The site on UDP-N-acetylglucosamine transferase subunit ALG13, from an unclassified Microbacterium, posed a mixed chemical problem: a binder had to cover greasy helical surfaces while also accommodating loops with exposed backbone groups, polar side chains and an arginine.

Target sequence, possibly one domain of the protein: MPSVLDEFDAFASEAPEHALRVFVTLGTIRPYRFDALVEGVLSSGVATDSTVWQLGVTSRAGLPGKVFEQMSSAAFDEAVAEADVVVTHAGVGSILALLNAGKFPIVVARRRARGEHVDDHQLQAAALIERTGVGVVAEPHEVTPGLVEHAARMRVLAR

Starting minibinder, 80 residues: LSKIEIEFLVVAFAIAALKKEYSDDAFYDDYMLDEEEKGKYWAVFHVEDKGEELFHYFNIVLKDGKFKIESESSEDAADN

Structure prediction before any mutation:
Amino acid sequence: MPSVLDEFDAFASEAPEHALRVFVTLGTIRPYRFDALVEGVLSSGVATDSTVWQLGVTSRAGLPGKVFEQMSSAAFDEAVAEADVVVTHAGVGSILALLNAGKFPIVVARRRARGEHVDDHQLQAAALIERTGVGVVAEPHEVTPGLVEHAARMRVLAR
Amino acid sequence: LSKIEIEFLVVAFAIAALKKEYSDDAFYDDYMLDEEEKGKYWAVFHVEDKGEELFHYFNIVLKDGKFKIESESSEDAADN
């Protein structure tokens, strides 16, 4: 039986001619915060007034752009469609939604050692993404302008 | 297939079912999945929809290369 990820191919496309629009999504997993990813994206300087953040229980004062705790399915799909790059926690459901929308995600696994999840299970999903080549895996501090520019040039096709 | 590859398949199948049951505003990112025996999966999703919190349970079987819901149920999460 084939993996669901085998139904996707990644390919390079033309770089956007506008400033890159970033969507950061942490899922809605409770009660675990993912502060490291928010701080990594913020400190790298990739976030702008066009950035959309879906943070669940995570909060941070002074973020540029628009911040949501949770989003309707329609709002989530719009944020994905308008984004040049999506930075996501390594939730299976989140990854599936992004691949189906043709995005090449930057995937950052929540870690037990940082109090971000009950265990390190997300590392398994991240490892699979890396092996299949339908996204790129990063630690929070590795979400750099260069990685964001790379991901912005990539697309994913279903089937 | 590895455990995580199977998880992607089962979660994709379960999400399709949850989308039929709950509103467009529902959240169900929080779940547990276990393989009870080869080709039999138990899953629980913590669903938040319209201000209600529920546990949505699945028993899913893989037979002849296709997933099928063997049973499903839900209960209020207020007691948990």

All structures were computer predictions, and every effect on binding was estimated from them rather than measured. Each variant was compared with its parent, the best design up to that point.

## Variant 1: position 27

Swapping Phe27 to Gln, in a binder loop, gave a predicted gain. The ring had rested against the target's Thr28, Gln70 and Met71. Glutamine kept the Gln70 contact and hydrogen-bonded to the Met71 backbone, suggesting that this edge favored a polar partner. This variant became the parent.

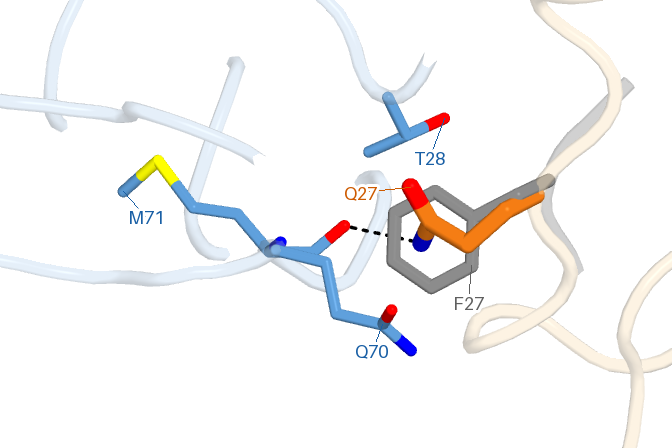
Phe27 to Gln beside the target's Thr28, Gln70 and Met71, with the old side chain gray, the new one orange and target residues blue. Only one of the repeated predictions is pictured each time, with dashes for its possible hydrogen bonds; the text follows the consensus of the predictions, so the two can differ.

## Variant 2: position 29

With the binder's Asp29 changed to Pro, the modelled interaction got weaker. Aspartate had hydrogen-bonded to the target's Thr28, including its backbone, whereas proline only leaned against it. The backbone bond between binder Asp24 and target Ser73 also vanished, so the rigid ring may have disturbed the wider loop.

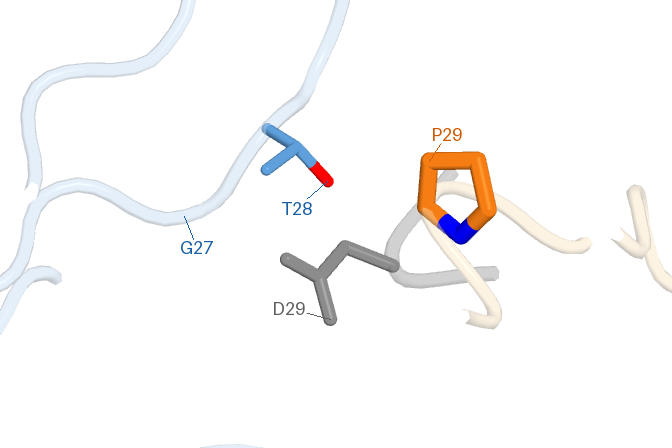
Asp29 to Pro near the target's Gly27 and Thr28.

## Variant 3: position 5

Glu5 to Lys, in the binder's first helix, was predicted to destabilize the complex greatly. Glutamate had lain against the target's Leu128. The charge-reversed variant could not be placed reliably, leaving the cause uncertain.

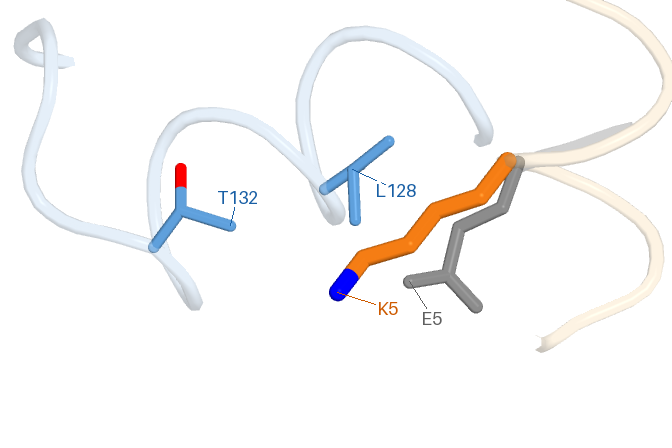
Glu5 to Lys, overlaid on the parent's pose, near the target's Leu128 and Thr132.

## Variant 4: positions 5 and 9

Pairing Glu5 to Tyr with Leu9 to Met brought a large predicted loss. Tyrosine kept the target's Leu128 and reached Ser3, while methionine retained Val4 and traded Met1 for Ser3. Along the same binder helix, Ile4 left the target's Ala125, and Glu7 lost Val92 and its hydrogen bond to His121. This variant alone could not separate the two swaps.

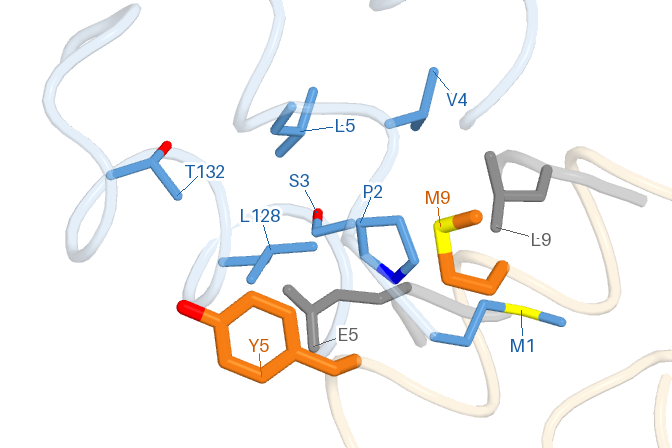
Glu5 to Tyr and Leu9 to Met, with the target's Met1 through Leu5, Leu128 and Thr132.

## Variant 5: position 5

Glu5 to Tyr by itself made the modelled interaction much weaker. No trustworthy binding arrangement emerged, so the fate of the contact with target Leu128 was unknown. Tyrosine was evidently enough to cause a large loss without Met9.

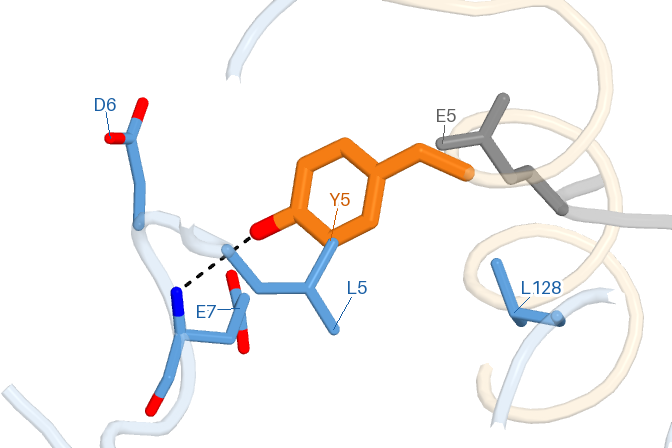
Glu5 to Tyr near the target's Leu5, Asp6, Glu7 and Leu128.

## Variant 6: position 48

Glu48 to Asp, on the binder's second strand, was predicted to stabilize the complex. The shorter acid preserved the salt bridge to the target's Arg30 and added a hydrogen bond to Gln70, perhaps because it held the charge in a better position. Binder Glu5 also gained a hydrogen bond to target Ser3. Asp48 joined Gln27 in the new parent.

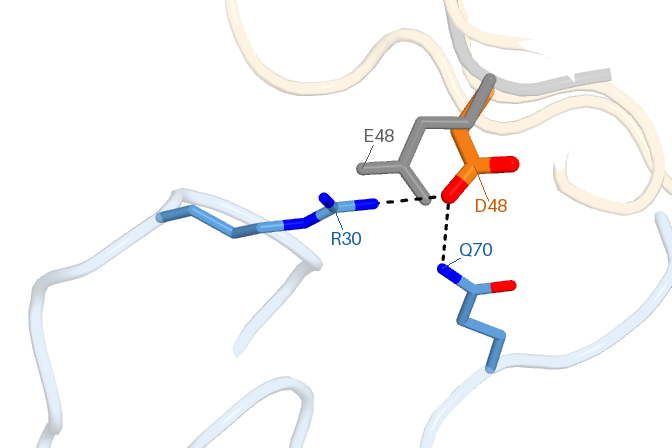
Glu48 to Asp beside the target's Arg30 and Gln70.

## Variant 7: position 5

Changing the binder's Glu5 to Trp produced a large predicted loss. In this parent, glutamate touched the target's Ser3 and Leu128 and sat near the like-charged Asp6. Removing that possible repulsion did not compensate, though the variant's placement was too uncertain to show why.

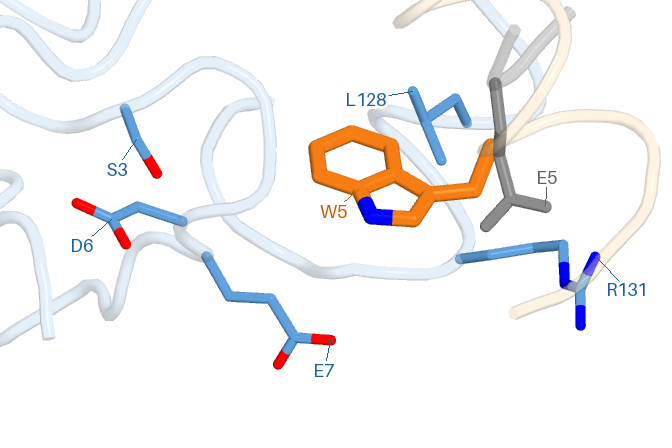
Glu5 to Trp near the target's Ser3, Asp6, Glu7, Leu128 and Arg131.

## Variant 8: position 48

When Asp48 went to Phe, the modelled interaction became far weaker. The ring only grazed the target's Arg30 and could replace neither the salt bridge nor the hydrogen bond to Gln70. Binder Asp24 also lost contacts with target Ser73 and Ala74. The acid had probably helped anchor this whole polar region.

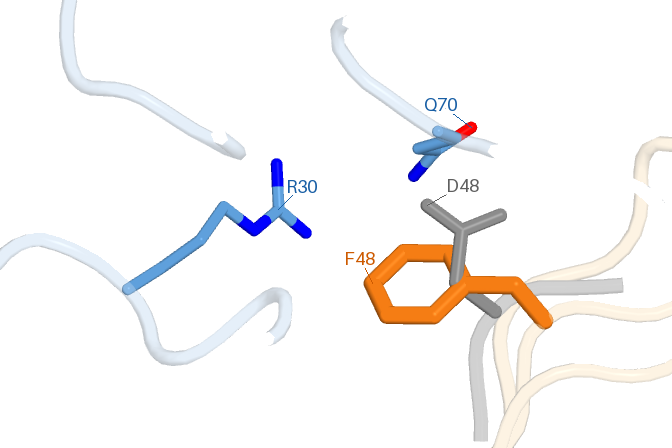
Asp48 to Phe beside the target's Arg30 and Gln70.

## Variant 9: positions 9 and 67

Leu9 to Asn together with Phe67 to Leu yielded a predicted gain. In the parent, Leu9 touched only the target's Val4. Asparagine also reached Met1 and Ser3, and hydrogen-bonded to the backbone of Pro2 and Val4. On the binder's fourth strand, Leu67 settled against target Met1, where Phe67 had no longer made steady contact. Binder Phe8 exchanged target Val4 for Ile129, and Glu5 lost its Ser3 bond. Neither swap could be credited alone, and both were carried forward.

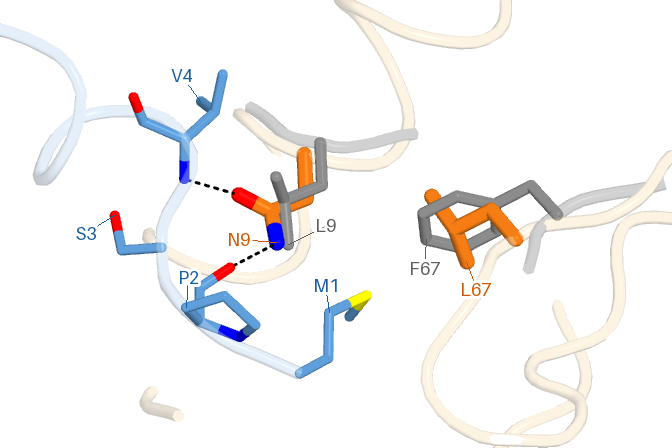
Leu9 to Asn and Phe67 to Leu, with the target's Met1, Pro2, Ser3 and Val4.

## Variant 10: position 68

Lys68 to Ser, on the binder's fourth strand, weakened the modelled interaction. Neither residue touched the target consistently, so the contacts offered no explanation.

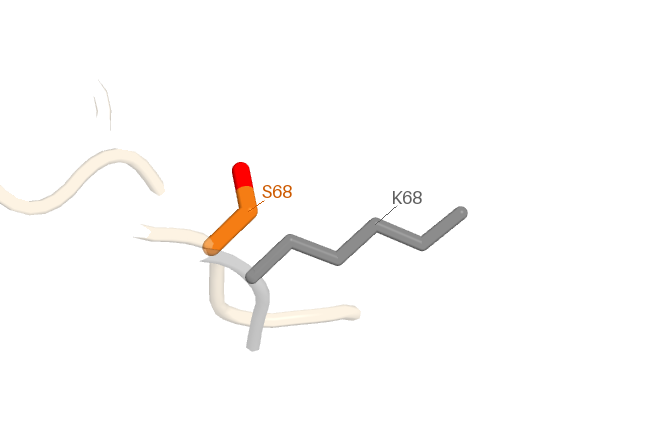
Lys68 to Ser, with no target residue close enough to draw.

## Variant 11: position 21

For Glu21 to Lys, in the binder's first helix, the result was a predicted loss. Neither side chain made lasting target contact. Elsewhere, binder Val11 gained target Leu96, but binder Glu53 lost a salt bridge to target Arg30. Any effect of the charge reversal was presumably indirect.

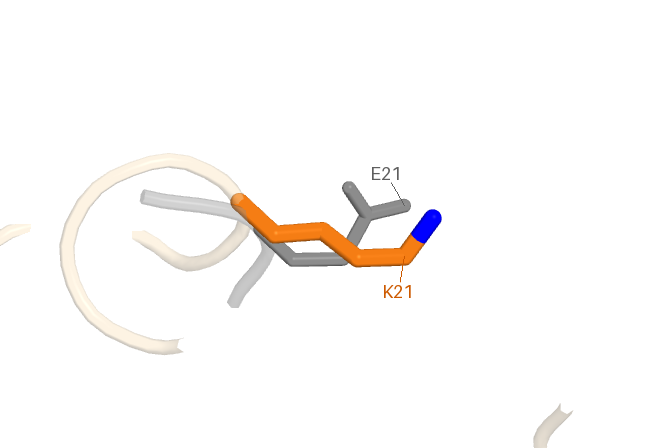
Glu21 to Lys, with no target residue near enough to show.

## Variant 12: position 9

Returning the binder's Asn9 to Leu was predicted to destabilize the complex. Leucine touched only the target's Val4, and its side chain could not bond to the backbone. Binder Leu67 also lost target Met1, and Phe8 lost Ile129. Because Leu67 was retained, this isolated a benefit of asparagine, probably from securing the target's N-terminus.

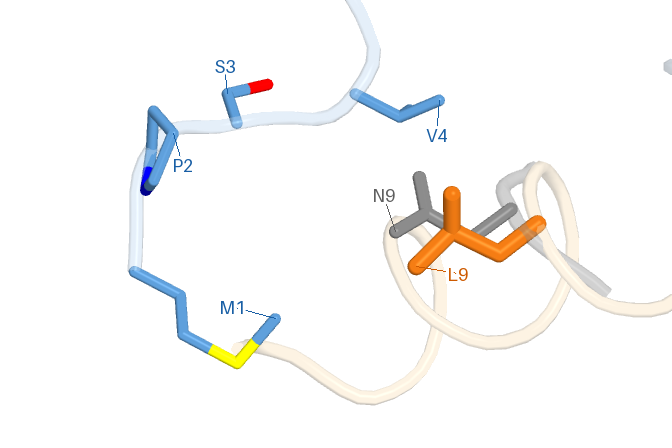
Asn9 to Leu beside the target's Met1, Pro2, Ser3 and Val4.

## Variant 13: position 5

Glu5 to Lys, now on the parent carrying Asn9, gave a large predicted loss. Lysine kept the target's Leu128 and added Ser3, but binder Ile4 lost Ala125, and binder Glu7 lost Val92 and His121. As in variant 4, the helix seemed to have shifted.

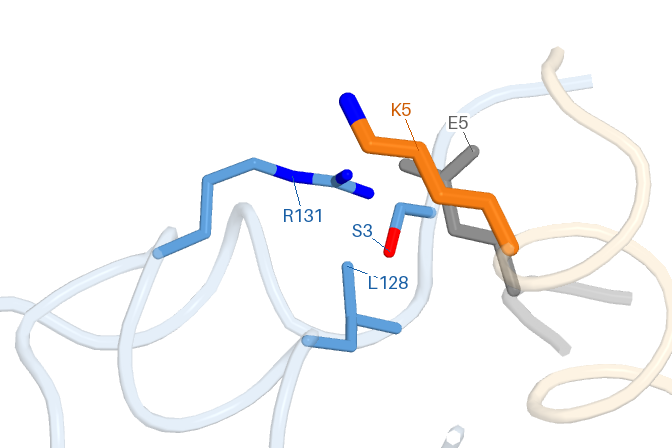
Glu5 to Lys near the target's Ser3, Leu128 and Arg131.

## Variant 14: position 8

The modelled interaction got weaker with Phe8 to Met in the binder's first helix. The ring had filled a hydrophobic patch formed by the target's Leu5, Val92, Ile95, Leu96, Ala125, Leu128 and Ile129. Methionine reached only Val4, Leu5, Val92 and Leu128, probably being too slender to fill the space. The binder's Ile4 and Glu7 lost the same contacts as in variant 13.

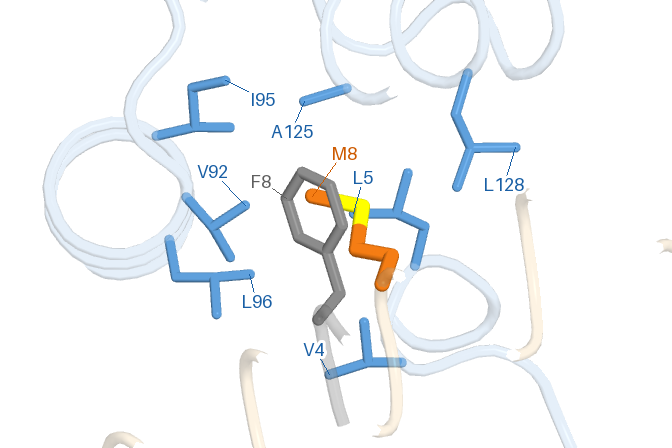
Phe8 to Met among the target's Val4, Leu5, Val92, Ile95, Leu96, Ala125 and Leu128.

## Variant 15: position 8

Phe8 to Ile was predicted to destabilize the complex severely. The short, branched side chain retained only the target's Val92, Ala125 and Leu128, and binder Ile4 and Glu7 again lost contacts. Hydrophobicity apparently did not suffice without the ring's reach and breadth.

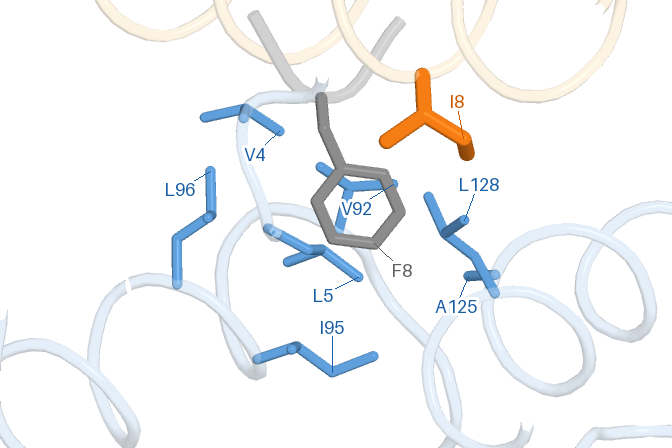
Phe8 to Ile among the target's Val4, Leu5, Val92, Ile95, Leu96, Ala125 and Leu128.

## Variant 16: position 5

On the same parent, Glu5 to Trp left the modelled interaction far weaker. Tryptophan added the target's Met1, Pro2 and Ser3 to the Leu128 contact, but binder Leu1 lost Pro2 and Ser3, and Ile4 lost Ala125. Every replacement here was both larger and non-acidic, so crowding and charge remained equally plausible causes.

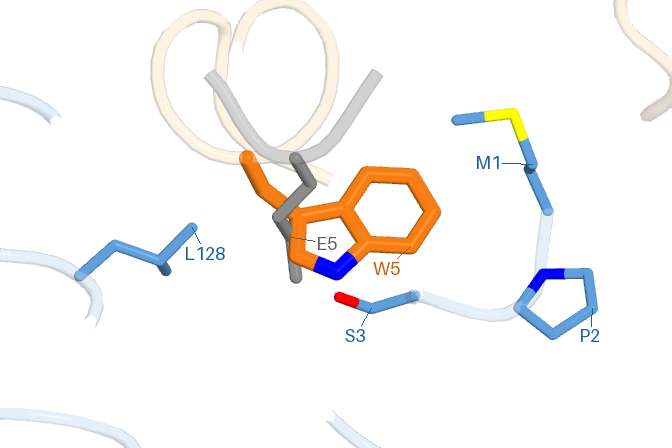
Glu5 to Trp near the target's Met1, Pro2, Ser3 and Leu128.

## What the predictions favored

Variant 9 was the best overall, combining Phe27 to Gln, Glu48 to Asp, Leu9 to Asn and Phe67 to Leu. Its interface was modelled with confidence and showed a large predicted gain over the start.

Final sequence: LSKIEIEFNVVAFAIAALKKEYSDDAQYDDYMLDEEEKGKYWAVFHVDDKGEELFHYFNIVLKDGKLKIESESSEDAADN

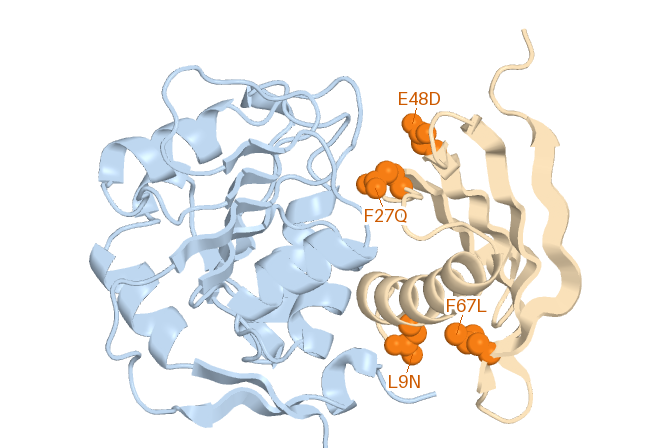
The final complex, with the target pale blue, the binder pale orange and the changed side chains as orange spheres.

On the target's helices, the predictions favored a broad aromatic ring at binder position 8, flanked by Ile4 and Val11, with Glu7 bonded to target His121. Position 5 did best as glutamate. At the target's N-terminus, they favored asparagine at binder position 9 to engage the backbone, while binder Leu1, Leu62 and Leu67 surrounded Met1.

The target's other loops called for polar partners: binder Gln27 for the Met71 backbone, Asp29 for Thr28, and Asp24 for Ser73 and Ala74. Target Arg30 paired with the binder's Asp48 and Glu53, with the shorter acid preferred at 48, although its Gln70 bond did not persist in the final model.

The predictions argued against shrinking binder Phe8, placing bulky or positive residues at position 5, and exchanging the polar groups at 9, 27, 29 or 48 for nonpolar ones.